# Nanobody substitutions against an IDEAL domain-containing protein

The target is an IDEAL domain-containing protein from Bacillaceae.

Target sequence: MIQHFIAKETFTHQIECFCPGNIHSTTLTINKMDILEVREQSFTFHNGWFVQAIINNHGCFYIALEDLDQYFYQGRLITTIDLELNLNYLQLQIDKALEKRDEELFLKSTKQLKESNALKMQIEHFINNEVGNYYSQ

Starting nanobody, numbered sequentially rather than by an antibody scheme: QLQLVESGGGLVQPGGSLRLSCEASGFTFNPRLMYWYRQAPGKQRELVAFILLESLTFYADSVKGRFTISRDNAKNTVYLQMNSLRPEDTAIYYCAKIVRDDGINTEYWGKGTPVTVSS

Predicted starting complex, target first:
């Protein structure tokens, strides 16, 4: 199963990489709007379970499942489903702000809606243009 | 402190089914990433399945198509539905959570629930 995630913010990740050409720990900067694809291949190494990840359909590395879990818990990575739920929530907040004449909530919520919509457009564009998806029917 | 309690194991005939449960308890921890492992007599502990979020699942080749991992986050519970059981599925089944902090893994294991598949 292929799963796509989008970075909501810029952060760094410490790689324990088994990809060719990298035999010691390096730091990867994951930028806001970067898209990670997680593949089904997994294995154990030392103290972790690792899955293959591809960033922006370019870089291949292995990431510990526990690191992925932490990034989701921290809100640094999100799925398209989480993004859709957040967009629906923000629309409700805008409606509430208009009803209560709450200018601060309105401005905050509309700004957040614009940012979340940009993330949605990025990941949808990426998925639609993805070539060689081996799960394509 | 995170505690994991497995249940649902037992004796079953080949071709039968069992549903294992793993209830997580503890203070504020969300059991988002959860594992099922098993250990047969005289063998090393091996991964059976994991679940991350609602949709990212993995199954060992030996159980793929027969076992299904699922979760109920409201109950802090992870399930392993085991169908078409075979004698080689006989093992103690463990639920596990691994928490990574500052590059250090802390492992939380349940006590295990024995499953015996024999005629």
């Amino acid at each position: 199963m292929i799963q796509h995630f989008i970075a909501k913010e810029t952060f760094t990740h410490q790689i324990e990489c088994f990809c060719p050409g990298n035999i010691h720990s390096t730091t990867l900067t994951i930028n806001k709007m970067d898209i990670l694809e997680v593949r089904e291949q997994s294995f154990t190494f030392h103290n972790g379970w690792f899955v293959q990840a591809i960033i922006n359909n370019h870089g291949c590395f292995y990431i510990a499942l526990e690191d992925l879990d932490q990034y989701f818990y921290q809100g640094r990575l999100i799925t398209t489903i989480d993004l859709e739920l957040n967009l629906n929530y923000l629309q409700l907040q805008i409606d509430k702000a208009l009803e209560k004449r709450d200018e601060e909530l309105f401005l905050k919520s509309t700004k957040q809606l614009k940012e979340s919509n940009a993330l949605k457009m990025q990941i949808e564009h990426f998925i639609n243009n993805e070539v060689g998806n081996y799960y394509s029917q | 402190q995170l505690q994991l309690v497995e249940s649902g194991g037992g004796l079953v005939q080949p071709g039968g089914s069992l549903r294992l449960s793993c209830e997580a308890s503890g203070f504020t921890f969300n059991p988002r990433l959860m594992y099922w492992y098993r250990q047969a007599p005289g063998k090393q502990r091996e991964l059976v399945a994991f679940i991350l979020l609602e949709s990212l699942t993995f199954y060992a080749d030996s159980v793929k198509g027969r076992f299904t991992i699922s979760r109920d986050n409201a109950k802090n519970t992870v399930y392993l539905q085991m169908n078409s059981l075979r004698p080689e599925d006989t093992a103690i089944y463990y639920c596990a959570k691994i928490v990574r902090d500052d590059g250090i893994n802390t492992e939380y294991w349940g006590k295990g629930t024995p499953v015996t598949v024999s005629s």

Every complex described here is a computed model, and every binding outcome is a prediction rather than a measurement.

## The CDRs along target residues 65–73

The first variant, L52R/S55M, is predicted to weaken binding greatly relative to its parent, the starting design. In the parent, binder L52 lies against target L68, D69 and F72, while binder S55 only grazes target Q3. The variant has no reliable pose to inspect. Arginine may fit poorly between those hydrophobic helix residues despite the nearby aspartate, but the methionine could also contribute.

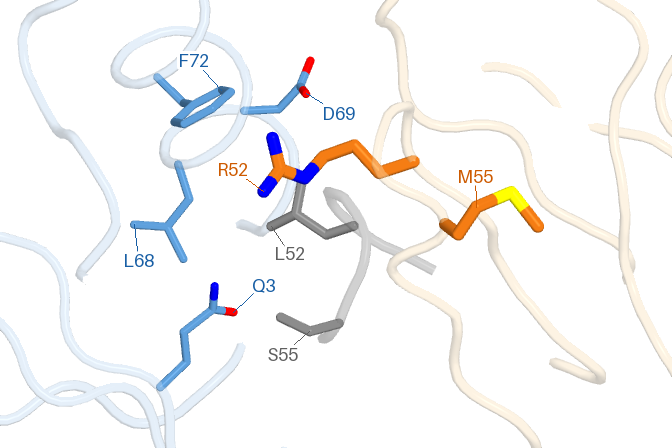
L52R/S55M, with old side chains in gray, new ones in orange, and target Q3, L68, D69 and F72 in blue. The close-ups each come from a single predicted structure, whose polar contacts are dashed; the text follows the consensus of the predictions, so the two can differ.

With I98V/N105S in CDR3, predicted affinity is essentially unchanged, and the parent stays. Valine touches target E66 as isoleucine does. Binder N105 hydrogen-bonds to the backbone of target N47, whereas serine simply rests against that residue. Neither that bond nor isoleucine's extra carbon seems essential here.

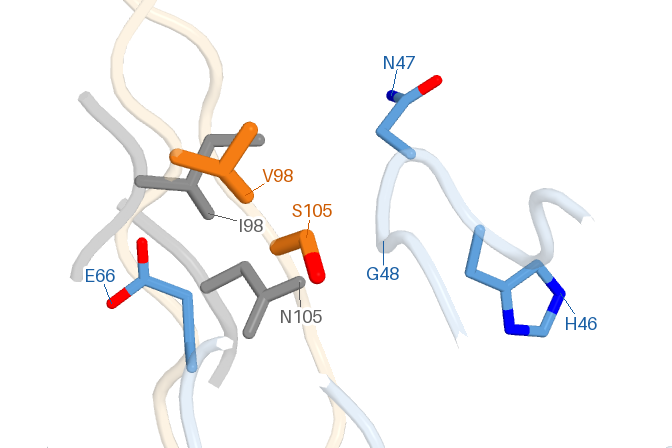
I98V/N105S beside target H46, N47, G48 and E66.

L53Y/R100Y comes out far behind in the prediction. In the parent, binder L53 touches target F72, and binder R100 forms salt bridges with target E16 and D67. Tyrosine cannot replace that positive charge, which is a plausible cost, though the variant cannot be placed confidently enough to check.

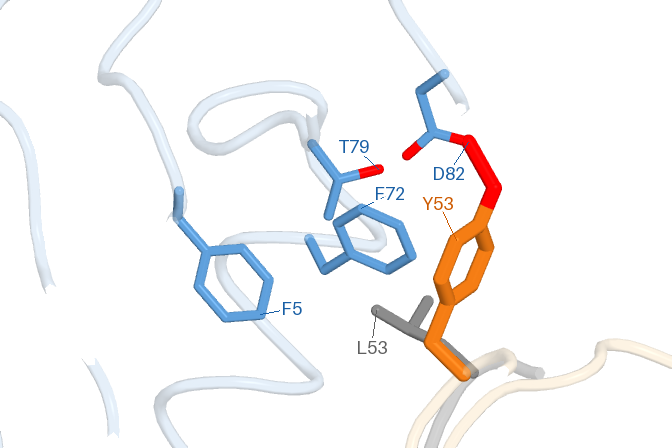
L53Y with target F5, F72, T79 and D82.

The calculation strongly disfavors L33Y/Y35F in CDR1. The parent's L33 sits against target L65, E66 and D69, while its Y35 contacts target W49 and L65 and hydrogen-bonds to E66. No dependable complex emerges for the variant. Phenylalanine lacks the hydroxyl for that bond, and a ring at 33 may crowd the helix.

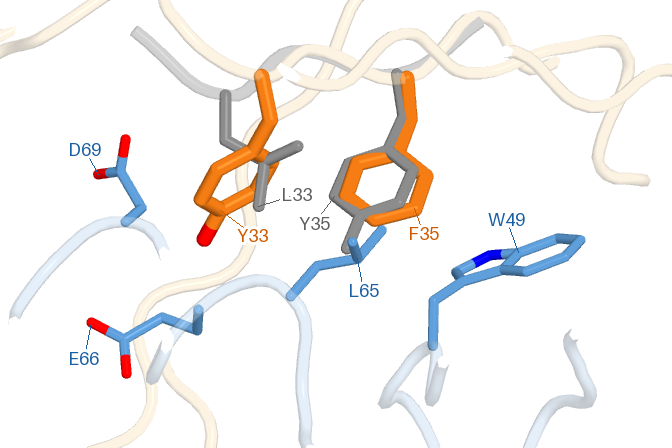
L33Y/Y35F near target W49, L65, E66 and D69.

For N30G/L33A, predicted affinity rises, and this variant becomes the parent. Position 30 gives up a marginal contact with target Y73. Alanine at 33 no longer reaches target L65 or E66, but stays against D69 and gains a backbone hydrogen bond to it.

The whole pose shifts: binder P31 meets target F72, binder R32 hydrogen-bonds to target Q70, and binder Y35 trades target W49 and L65 for packing against E66. Binder N105 loses its bond to target N47. The benefit may come from this reseating, which cannot be assigned to either substitution alone.

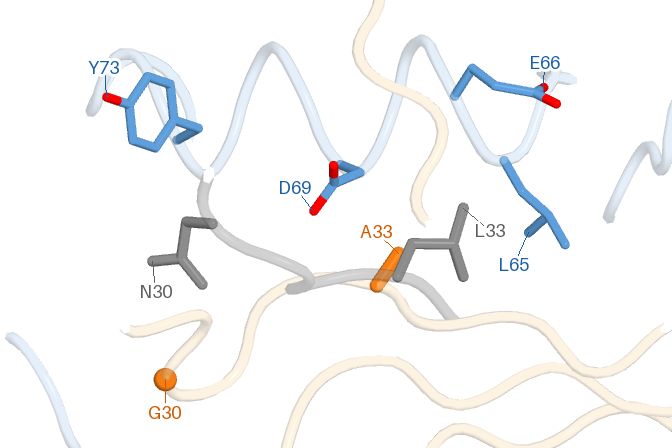
N30G/L33A alongside target L65, E66, D69 and Y73.

## CDR1 and CDR2 around target F72, D69 and W49

P31G/L53I is predicted to strengthen binding and is carried forward. Glycine at 31 keeps little of proline's contact with target F72. At 53, leucine touches target Q3, F5, F72 and T79 in the parent's pose, whereas isoleucine retains only Q3 and F72. Meanwhile, binder S55 gains a hydrogen bond to target Q3. That bond, or a more flexible CDR1, may outweigh the lost packing.

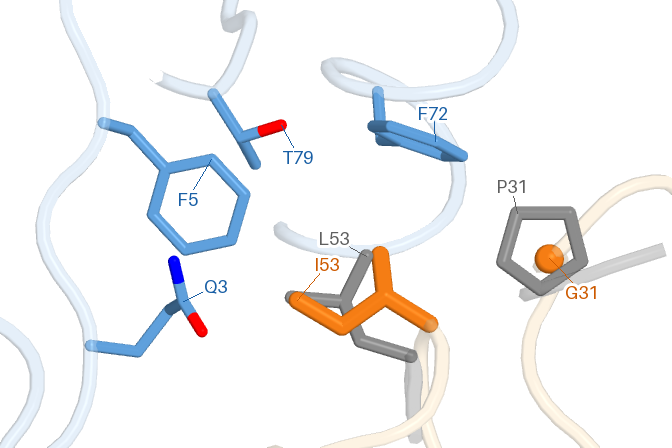
P31G/L53I with target Q3, F5, F72 and T79.

Predicted affinity falls steeply with R32M/I98N. The parent's R32 forms a salt bridge with target D69, hydrogen-bonds to Q70 and leans on Y73, while its I98 contacts target E66. Methionine removes the charge at 32, and asparagine replaces a nonpolar surface at 98 with an amide. Either could matter, and the variant's pose is too uncertain to say more.

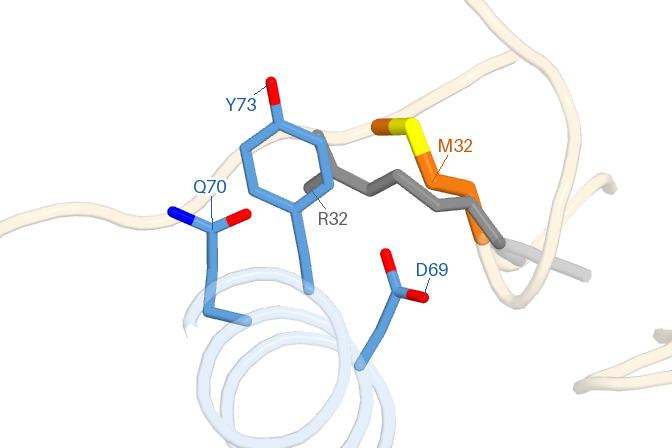
R32M beside target D69, Q70 and Y73.

A33L/F58G comes out ahead in the prediction and becomes the parent. The restored leucine reaches target L65, E66 and D69 while keeping the backbone hydrogen bond to D69. Glycine at 58 gives up phenylalanine's broad contact with target E40, S42, W49, V51 and L65, and only brushes W49.

Elsewhere, binder Y35 regains target W49 and L65, and the binder's framework L47 reaches target T44. The binder also loses R32's bond to target Q70, L56's contact with target F5 and K97's salt bridge to target D69. Removing the ring may let neighboring residues settle better, although the leucine could equally account for the gain.

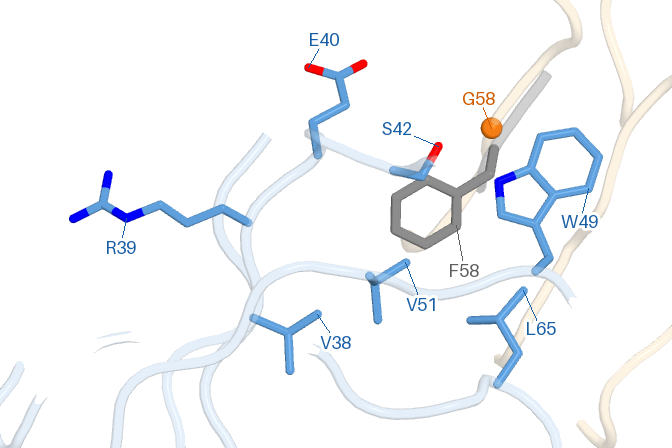
F58G among target E40, S42, W49, V51 and L65.

The CDR2 pair F50W/S55H is disfavored by the calculation. Tryptophan keeps phenylalanine's contacts with target W49 and L65 and adds V51, but histidine loses serine's hydrogen bond and merely skims target Q3 and I81. Binder K97 recovers its salt bridge to target D69, while binder L47 leaves target T44. The lost contacts may be worth more than the added ones.

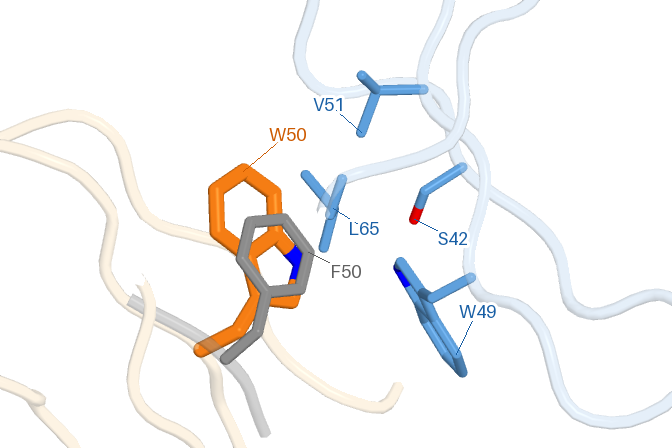
F50W with target S42, W49, V51 and L65.

Predicted affinity is much lower for L33Y/R100G. Glycine removes the side chain that lies against target E66 and pairs with D67, and tyrosine replaces the leucine fitted against the helix. As with the earlier variant containing Y33, the model finds no convincing placement. This suggests that the ring is too bulky there, though it is never tested alone.

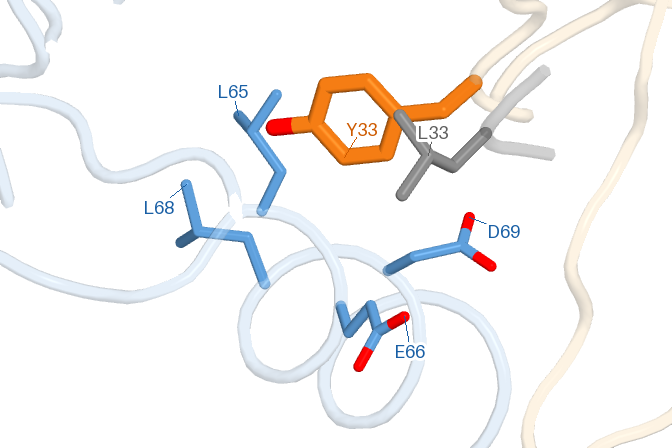
L33Y near target L65, E66, L68 and D69.

## Binder positions 58 and 98, near target W49 and E66

G58Y/I98V is predicted to weaken binding. Tyrosine rests against target W49, and valine maintains the contact with target E66. Binder K97 again pairs with target D69 as binder L47 loses target T44. Because I98V was part of a neutral pair on an earlier parent, suspicion falls mainly on the ring at 58.

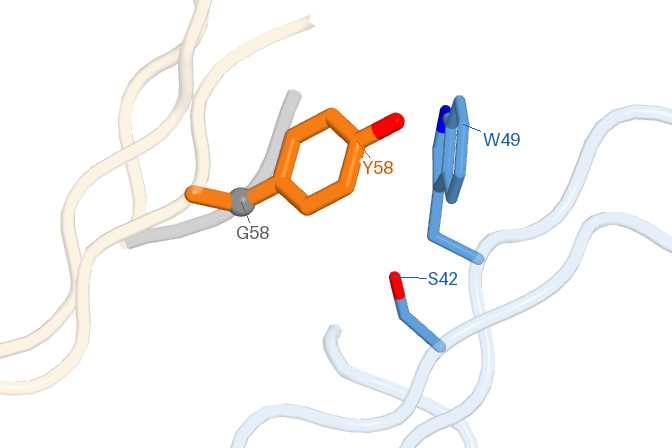
G58Y beside target S42 and W49.

With G58P/I98F, predicted affinity falls sharply. Proline makes no lasting target contact, and phenylalanine still touches target E66. The larger changes lie elsewhere: binder R32 loses both its packing and its salt bridge with target D69, and binder L47 leaves target T44. A constrained backbone at 58 or extra bulk at 98 may disturb how the nanobody sits.

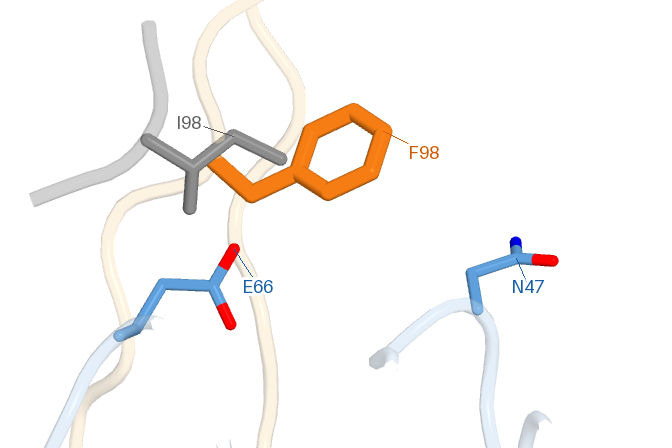
I98F with target N47 and E66.

## CDR1 and CDR2 from the helix to the target's N terminus

L33H/S55V is heavily disfavored by the calculation. Histidine keeps the backbone bond to target D69 and adds another hydrogen bond to it, but gives up target L65 and E66. Valine touches target M1 in place of serine's bond to Q3. Binder L47 and I53 pick up target G48 and F5, respectively. These additions apparently cannot make up for losing both leucine's nonpolar fit and serine's hydroxyl.

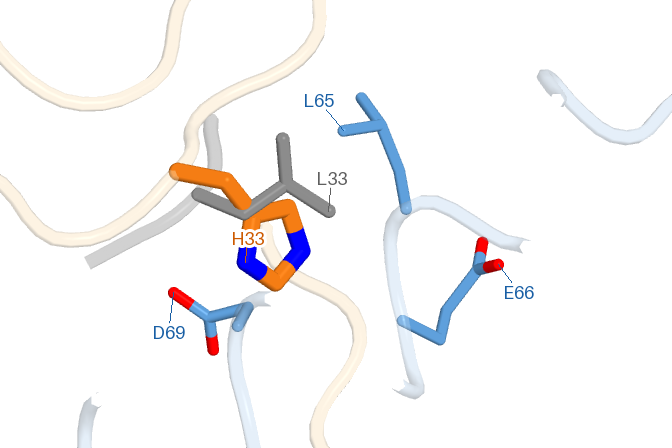
L33H alongside target L65, E66 and D69.

In the prediction, R32F/F50M finishes far behind the parent. Phenylalanine at 32 contacts target F72 and makes a backbone hydrogen bond to D69, but arginine's salt bridge and its contact with target Y73 are gone. Methionine at 50 preserves the contacts with target W49 and L65. Binder Y35 loses target L65, and binder I53 loses target F72. Since both variants lacking R32 fare badly, the missing charge is a likely contributor.

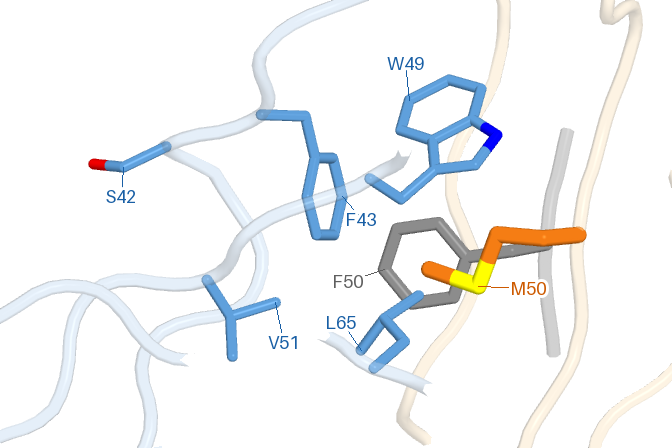
F50M among target S42, F43, W49, V51 and L65.

I53W/Y59F lowers predicted affinity. Tryptophan keeps target F72 and reaches F5 and L68 but leaves Q3, and binder S55 loses its hydrogen bond to that glutamine. Either ring at 59 hardly reaches target W49. Although binder R32 gains a bond to target Q70 and binder F50 meets target S42, the indole may cost more by displacing CDR2 from Q3.

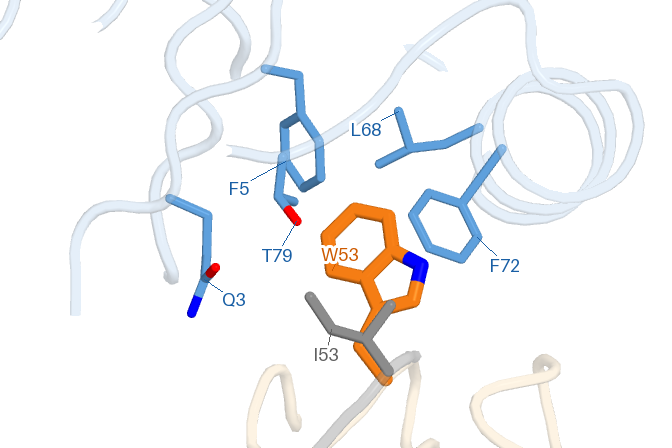
I53W with target Q3, F5, L68, F72 and T79.

G31I/G58M comes out behind in the prediction. Isoleucine finds no consistent partner, while methionine touches target S42. Binder F29 and L56 gain contacts with target Y73 and F5, respectively, and binder E107 hydrogen-bonds to target N47. However, binder L33 loses its backbone bond to target D69, and binder L47 and F50 part from target T44 and W49, respectively. The variant seems to exchange central contacts for less useful peripheral ones.

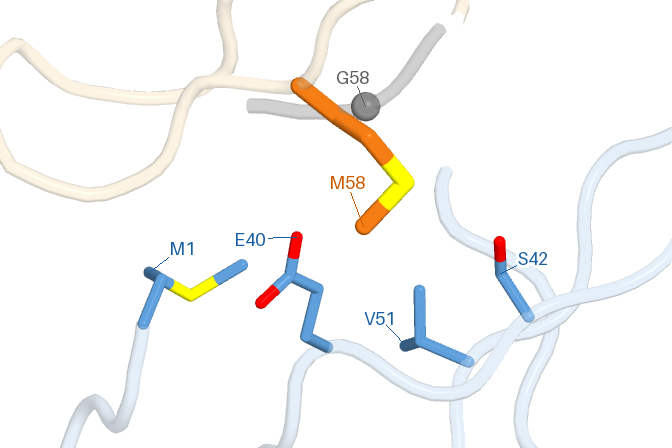
G58M near target M1, E40, S42 and V51.

## The interface as a whole

The best design is the parent established by A33L/F58G. It differs from the start by N30G/P31G/L53I/F58G, with position 33 back at leucine. Its predicted affinity is far higher than the starting design's, and its interface is modeled with moderate confidence.

Final sequence: QLQLVESGGGLVQPGGSLRLSCEASGFTFGGRLMYWYRQAPGKQRELVAFILIESLTGYADSVKGRFTISRDNAKNTVYLQMNSLRPEDTAIYYCAKIVRDDGINTEYWGKGTPVTVSS

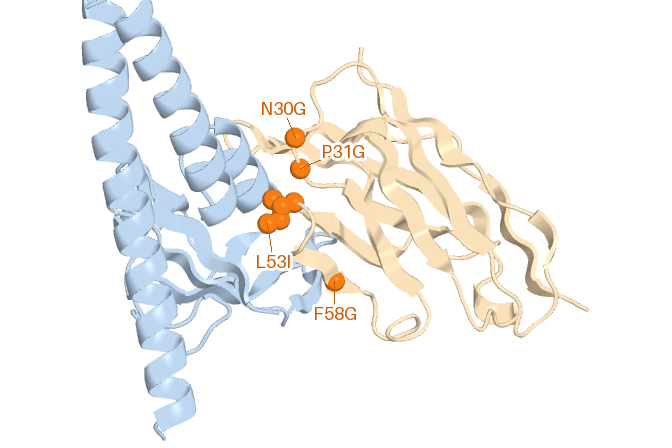
The whole final complex, with the target in pale blue, the binder in pale orange and side chains that differ from the start as orange spheres.

The predictions favor a binder that meets the target helix with both positive charge and nonpolar packing. Binder R32 and R100 pair with target D69 and D67, respectively. The binder's aliphatic L33, L52 and I98 cover target L65, E66, L68 and D69, and its Y35 hydrogen-bonds to E66. Binder Y35, L47 and F50 gather around target W49. In CDR2, I53 spans target Q3 and F72, the small polar S55 bonds to Q3, and L56 covers target V38.

Glycines at binder 30, 31 and 58 belong to the favored combination, and every replacement of G58 coincides with L47 losing target T44. The calculation disfavors variants that remove either arginine, put a ring at 33, charge position 52, enlarge 53 or sacrifice the S55 hydrogen bond. Because the substitutions come in pairs, these preferences are inferences, but they suggest that preserving the central contacts matters more than adding new ones with larger side chains.